# Tuning a minibinder against a Thermococcus condensin subunit 1 domain protein

Target sequence: MDIFDVWVSCYGLEGAAPIIFANYRIGDPKIKINMAYVIEEIMRENPALLGNIVREIASMLSSPNEMDRLAALNFIAALGENSGKYVTPFLPRLLTLLYDKNELVRASVVESLAEIAANNKRFRKIIKAKLSELDDRSELVMKNVQEGLMKISLAEAAEKGESEGEGEES

Starting binder, 73 residues: SKEERKEASRTRRFYYMYKVALRQSPNDLELLEGILEQYRKMKRGVKNVDDDFQKDIDDLEKAIEEAIEKNKQ

Here is the predicted structure of the unmutated complex.
Amino acid sequence: MDIFDVWVSCYGLEGAAPIIFANYRIGDPKIKINMAYVIEEIMRENPALLGNIVREIASMLSSPNEMDRLAALNFIAALGENSGKYVTPFLPRLLTLLYDKNELVRASVVESLAEIAANNKRFRKIIKAKLSELDDRSELVMKNVQEGLMKISLAEAAEKGESEGEGEES
Amino acid sequence: SKEERKEASRTRRFYYMYKVALRQSPNDLELLEGILEQYRKMKRGVKNVDDDFQKDIDDLEKAIEEAIEKNKQ
Repeated sequence: MDIFDVWVSCYGLEGAAPIIFANYRIGDPKIKINMAYVIEEIMRENPALLGNIVREIASMLSSPNEMDRLAALNFIAALGENSGKYVTPFLPRLLTLLYDKNELVRASVVESLAEIAANNKRFRKIIKAKLSELDDRSELVMKNVQEGLMKISLAEAAEKGESEGEGEES
Repeated sequence: SKEERKEASRTRRFYYMYKVALRQSPNDLELLEGILEQYRKMKRGVKNVDDDFQKDIDDLEKAIEEAIEKNKQ
């Protein structure tokens, strides 16, 4: 039984969600890592249970603690198909993180932006442009850029395959 | 598989957090032992990843182990 299942068993899913962000915020590094795992799972499954996730994520993206910035980026990536409902208010902050001083934050935001673009056509043009123009000295960041652009291309190809059965007949 | 790619992506994102934890708190034995245990569990779910990522995963585990050992001396 993982820590998420224990929380749900003890408090119910609805009862556990409000205290999880609070525990992350005040927690020591070990607590932060454990809570980040739980929050990421909820982001993937049902982000609406966490209340005002836009405010919480925005605050964490601006934190001087790189751990908080990375956790927020993990939560954004976990939104997947749900990301379109939430990301508009903090997309400019994400784009500025492409130039964060921390190499791992830069690598992570590339992944989060690629996930957003793969799941949301309306953000795709700007994200592809920003990733394509990025020239980072980190091999890790640039590898993530190439993988991210590939992920976006695969999503486009899958969408074209679906629409060819519907759209090409006209 | 799609599930394997999702699990690898999750692990890579947490790998960044674990690297930061090691860098920020290299002397926090309780933290390091805790993330080592969590990381090992997560690694068991990672399959069919490229050699570079597999090496990164293993290198981080070794680095955490070495930091733990240094704190016990």

The target is the condensin complex subunit 1 C-terminal domain-containing protein from Thermococcus sp. Bubb.Bath, possibly just one domain of it. The site is a mostly helical surface, with nonpolar I33, A36, M67, L70 and L104 alongside charged E40, R44, E66, E111, K143 and E147. The binder lays its first helix across it, with further contacts from helix 2, a loop and helix 3.

All structures and binding effects here are computed, not measured, and may be mistaken. Each variant is built on the running best and compared with it, beginning with the starting design. Replacements are always in the binder.

## 1. R13V/Q38N

Predicted affinity falls sharply, and the model cannot place the binder reliably. Binder R13, in helix 1, normally forms a salt bridge with target E40 and rests against N74 and A77, with a backbone hydrogen bond to N74. Binder Q38, in helix 2, hydrogen-bonds to target N34. Both new side chains are shorter and may not reach, but their effects cannot be separated.

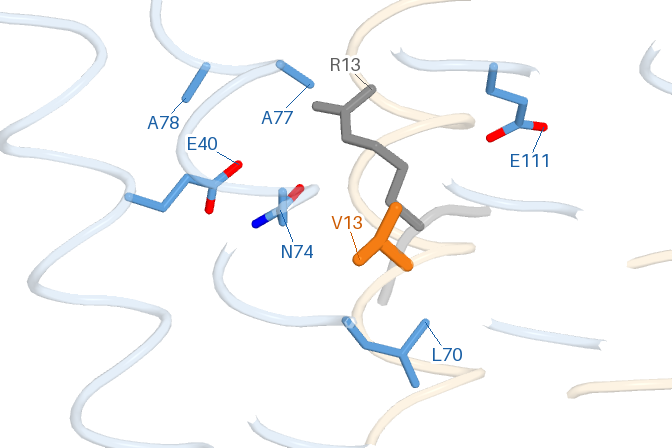
R13V near target E40, N74 and A77, with the old side chain in gray, the new one in orange and target residues in blue. Dashes in these pictures mark polar contacts in a single prediction; the description keeps to bonds found in a majority of the models.

## 2. R13L/Q38E

This is also a large predicted loss, with no dependable binding geometry. Leucine suits a helix better than valine, but its side chain offers no polar group to the target surface around N74. Glutamate keeps glutamine's length and adds a negative charge. Either replacement could be responsible.

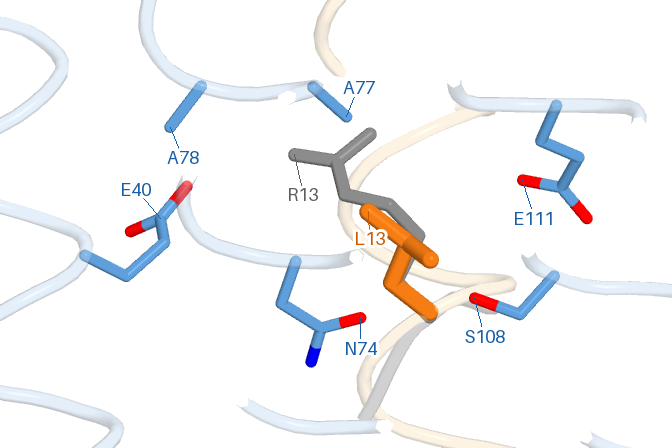
R13L, overlaid on the earlier design's pose, near target E40, N74 and A77.

## 3. R13A/R23K

By the model, this variant is less likely to bind. Binder A13 keeps the backbone hydrogen bond to target N74 but gives up E40 and A77. Binder R23 only grazes target E103 and L104, and lysine finds no lasting partner. A new salt bridge from binder K2 to target E81 does not compensate. Position 13 loses more contact, making it the likelier cause.

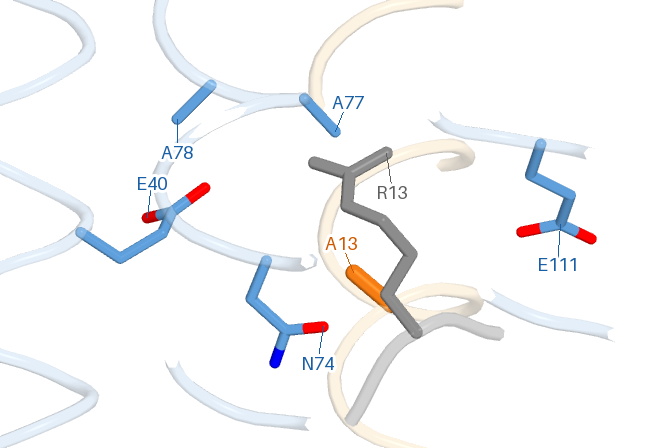
R13A beside target E40, N74 and A77.

## 4. N48G

Computed binding is essentially unchanged. Binder position 48 sits in a loop and stays clear of the target as either asparagine or glycine, so there is little to gain or lose.

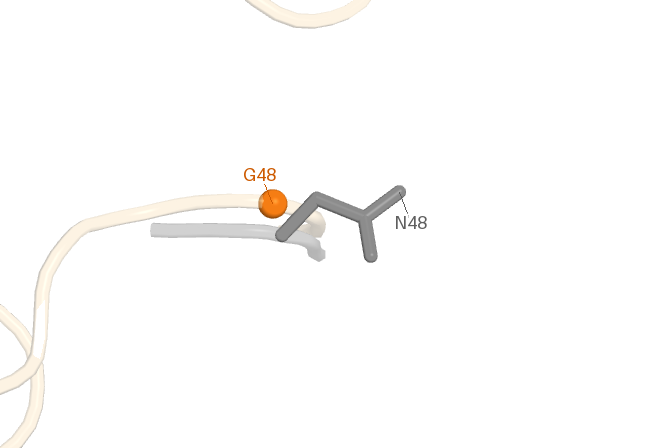
N48G, with no target residue near enough to draw.

## 5. V20S

Predicted affinity holds about level. Binder V20, in helix 1, lies against target E66, M67 and L70. Serine drops the nonpolar contacts with M67 and L70 but hydrogen-bonds to E66, which also gains a salt bridge from binder R23. The polar gains plausibly offset the lost packing. The running best keeps valine.

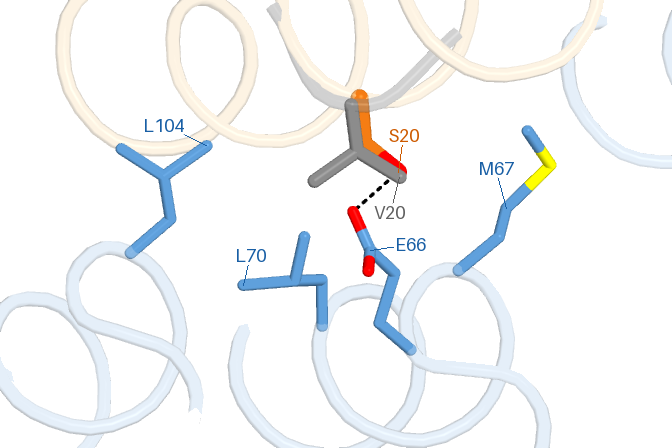
V20S among target E66, M67, L70 and L104.

## 6. R23V/D50S

The model sees no real change in binding. Neither new residue holds on to the target. Binder D50, in the loop, had a salt bridge with target K143 but also sat near the like-charged E147, so removing its charge may cancel a benefit and a penalty together. Binder R12 also loses contact with target E111, without apparent net cost.

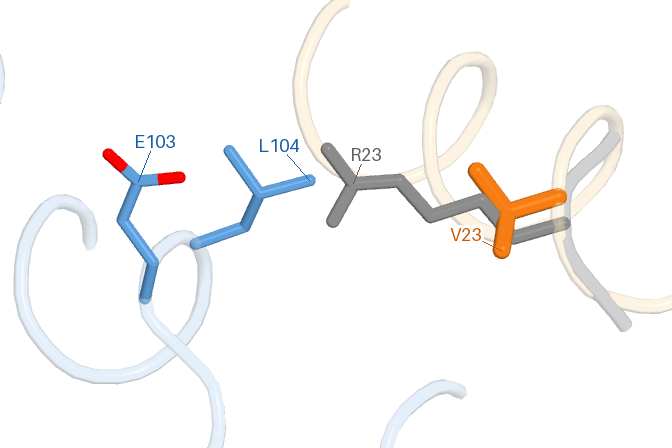
R23V near target E103 and L104.

## 7. Y16Q

Computed binding goes down. Binder Y16, in helix 1, spreads its ring over target L70, L104, A107, S108 and E111, and hydrogen-bonds to E111 and N144. Glutamine retains only S108, and a new contact between binder R13 and target E111 does not make up the difference. This pocket seems to want a broad ring with a polar tip.

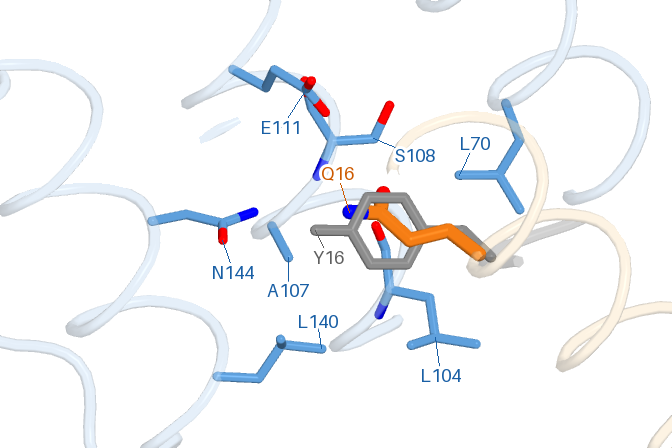
Y16Q among target L70, L104, A107, S108, E111 and N144.

## 8. R13A/L31D

The variant is far less likely to bind, by the model, which settles on no trustworthy placement. Binder L31, in helix 2, normally covers target P29 and K30. R13A did less harm when paired with R23K, so L31D probably adds damage: aspartate is a poor substitute for leucine against a proline ring, even with a lysine nearby.

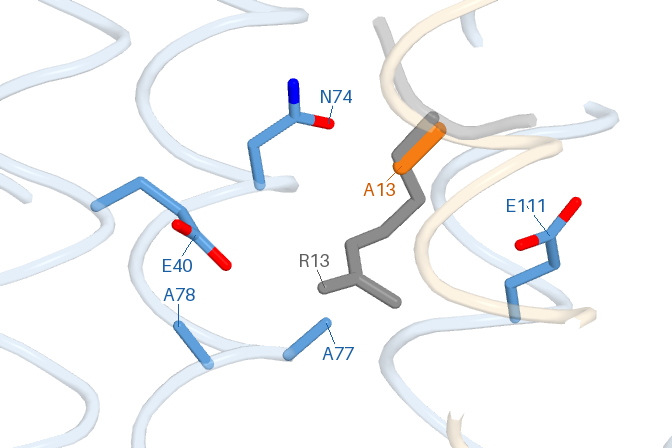
R13A, overlaid on the earlier design's pose, beside target E40, N74 and A77.

## 9. R10Y/D50Q

The result is a predicted loss. Tyrosine at binder position 10, in helix 1, still lies against target Y37, E40 and R44, but forfeits arginine's salt bridges to E40 and E41 and its hydrogen bond to Y37. Binder Q50 lets go of target K143. New links from binder R12 to target N144 and binder R23 to target E66 do not rescue it. Since the variant containing D50S held level, R10Y is the stronger suspect.

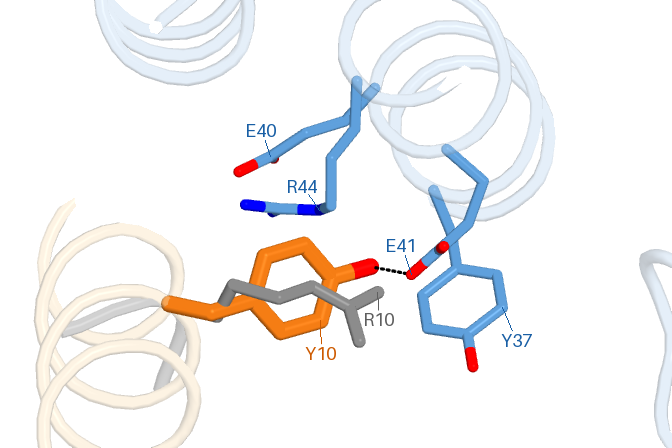
R10Y facing target Y37, E40, E41 and R44.

## 10. K19R

Predicted affinity stays about where it was. Lysine and arginine at this helix 1 position both lean on target L104, presumably through their similar hydrocarbon stems. Lysine stays.

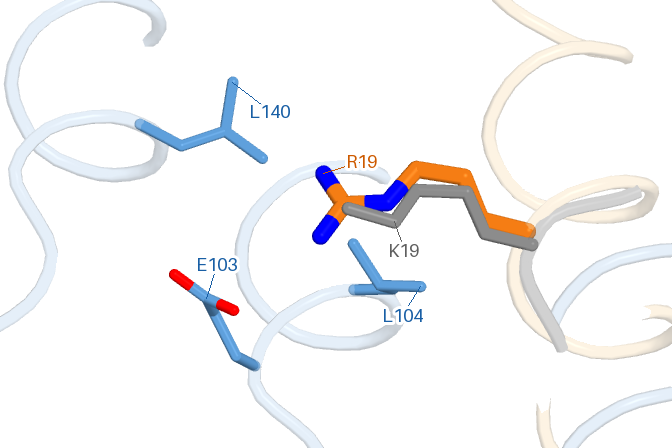
K19R near target E103, L104 and L140.

## 11. R12H

Predicted affinity falls. Binder R12, in helix 1, forms salt bridges with target E111 and E147. Histidine still touches and hydrogen-bonds to E111, but is shorter and mostly neutral. Variant 6 tolerated losing the E111 bridge, so the cost may come from removing positive charge from this acidic area altogether.

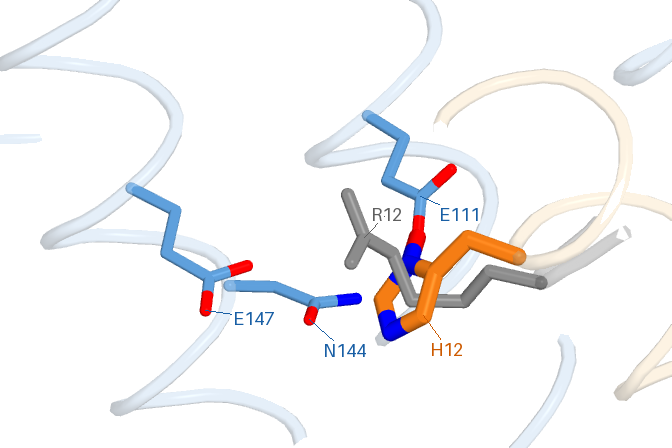
R12H near target E111, N144 and E147.

## 12. A21L

Computed binding goes up, and this variant becomes the running best. Alanine at this helix 1 position hardly reaches target I33 and M67. Leucine settles against both and extends to P29, apparently filling spare room on a hydrophobic patch. A21L is carried into the variants that follow.

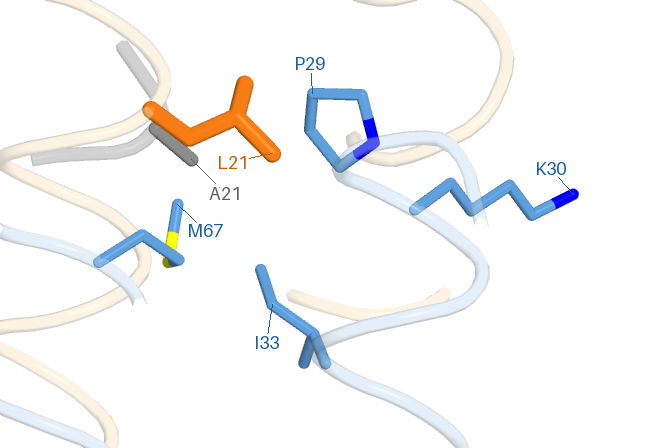
A21L beside target P29, K30, I33 and M67.

## 13. Y16F/Y18V

Computed binding drops steeply, and the binder's position becomes uncertain. Phenylalanine keeps the ring at position 16 but lacks the hydroxyl for hydrogen bonding to target E111 and N144. Valine replaces binder Y18, whose ring lies against target I33. With both changed together, this does not establish that the hydroxyl is essential.

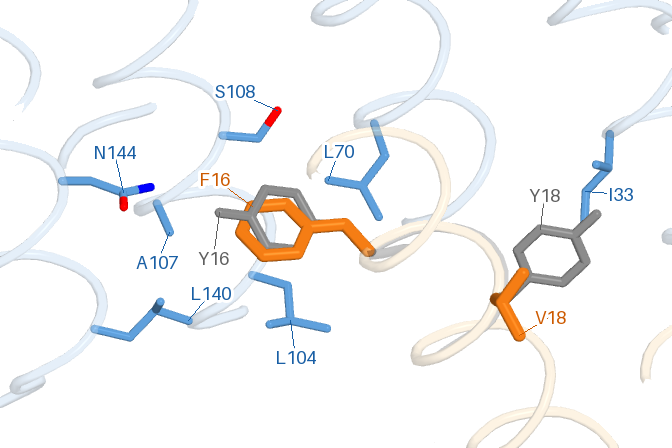
Y16F/Y18V with target I33, L70, L104, S108 and N144.

## 14. R13S/M17V

The model makes this variant much less likely to bind and finds no convincing arrangement for it. Binder M17, in helix 1, reaches among target I33, A36, M67, L70 and A71. Short, branched valine probably cannot fill that space, while serine shortens position 13 too. Both may contribute.

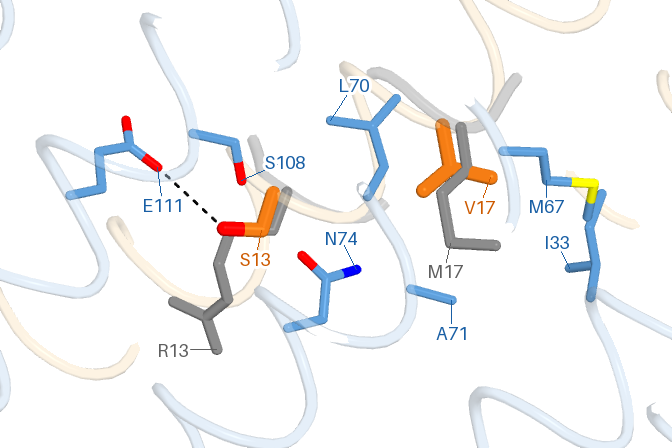
R13S/M17V with target I33, M67, L70, A71 and N74.

## 15. F14L/G34D

Here the predicted loss is large. Binder F14, in helix 1, sits against target A36, Y37 and E40, whereas leucine only brushes I33 and N74. Binder R10 also loses its salt bridge to target E40. In helix 2, binder D34 makes fuller contact with target K30 than glycine did. The missing ring looks the likelier cause, though neither replacement is tested alone.

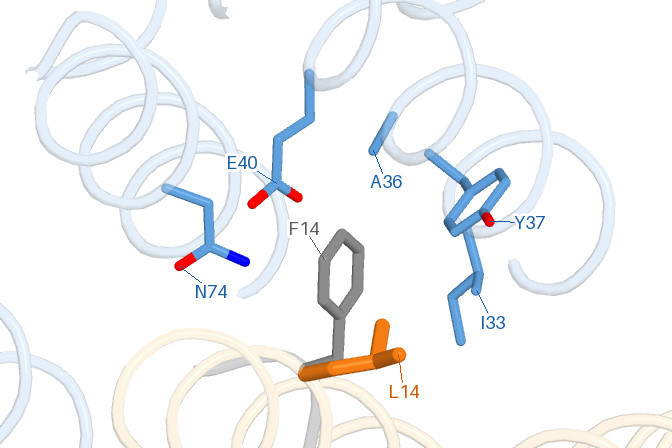
F14L among target I33, A36, Y37, E40 and N74.

## 16. Y16S/Q24L

Predicted affinity falls a long way. Binder S16 only skims target L70 and L104, and leucine cannot make the hydrogen bonds that binder Q24, in helix 1, forms with target N65 and E66. The binder shifts: its R12 loses the salt bridges to target E111 and E147, and its M17 leaves target L70. The two old residues may together help hold the helix in register.

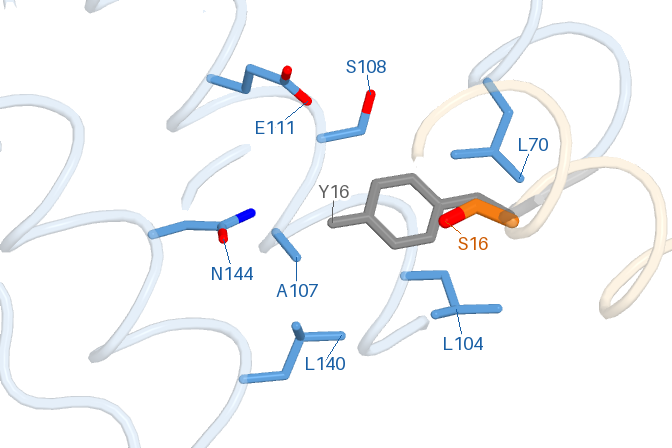
Y16S among target L70, L104, S108, E111 and N144.

## 17. Y16Q

Now combined with A21L, this replacement lowers computed binding sharply. Glutamine makes only glancing contact with the tyrosine's pocket. Binder R12, V20 and Q24 lose interactions with target E111, M67 and N65, respectively. Binder F14 picks up target I33, and binder R13 reaches target A78 but also nears the like-charged R44. Losing this tyrosine alone is thus a predicted setback in both backgrounds.

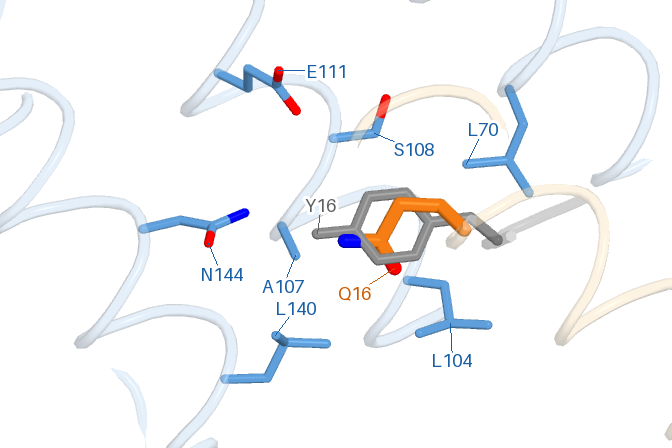
Y16Q with target L70, L104, A107, S108, L140 and N144.

## 18. R13H/Q38L

This pair gives a predicted gain and becomes the running best. Binder H13 gives up the salt bridge to target E40, stays against N74 and A77, and adds packing and a hydrogen bond with S108. Binder L38 trades the hydrogen bond to target N34 for nonpolar contact with I33. Binder V20 gains target L104, while binder R10 comes away from target Y37.

Neither replacement can be credited alone. Still, position 13 evidently can do without its salt bridge. Bulk combined with hydrogen bonding may be what arginine and histidine offer over the other residues tried.

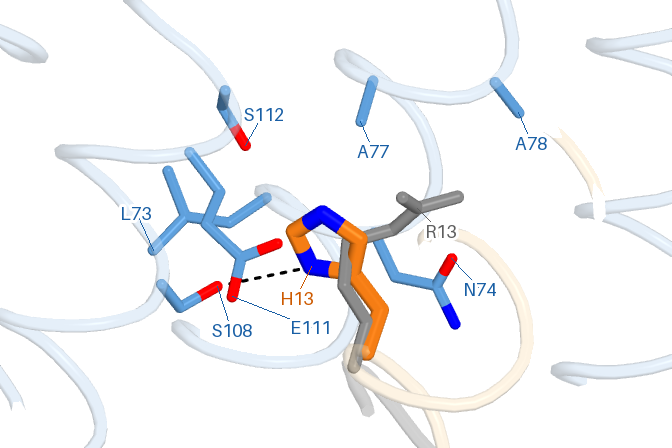
R13H among target N74, A77, S108 and E111.

## What this target wants

The best design overall carries R13H/A21L/Q38L. Its predicted binding is far better than the starting design's, and its interface is modelled with confidence.

Final sequence: SKEERKEASRTRHFYYMYKVLLRQSPNDLELLEGILELYRKMKRGVKNVDDDFQKDIDDLEKAIEEAIEKNKQ

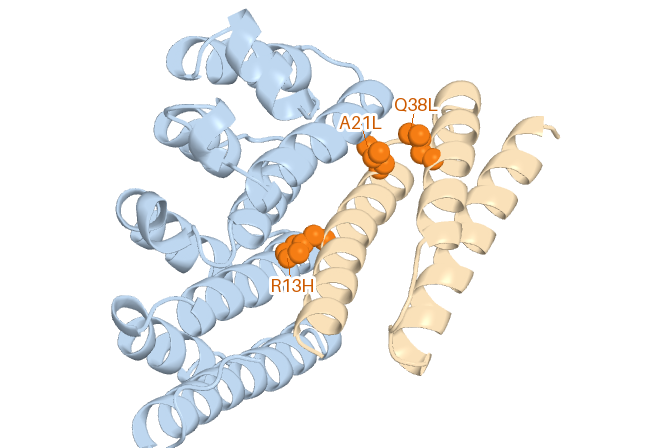
The whole final complex, with the target in pale blue, the binder in pale orange and the changed side chains as orange spheres.

The predictions favor an interface carried by binder helix 1. The clearest preferences come from single replacements: tyrosine at 16 for the pocket between target L70, L104, E111 and N144, leucine at 21 for target P29, I33 and M67, and arginine at 12 near target E111.

Paired replacements suggest keeping an aromatic ring at binder 14, a long nonpolar side chain at 17, tyrosine at 18 and leucine at 31. They also favor arginine at 10 facing target E40, glutamine at 24 for target N65 and E66, and histidine at 13 together with leucine at 38. Binder positions 19, 20, 23, 48 and 50 appear more tolerant.

For predicted binding, avoid shrinking the central side chains at binder 14, 16 and 17, putting small or purely aliphatic residues at 13, removing the positive charge at 10 or 12, or placing an acid at 31.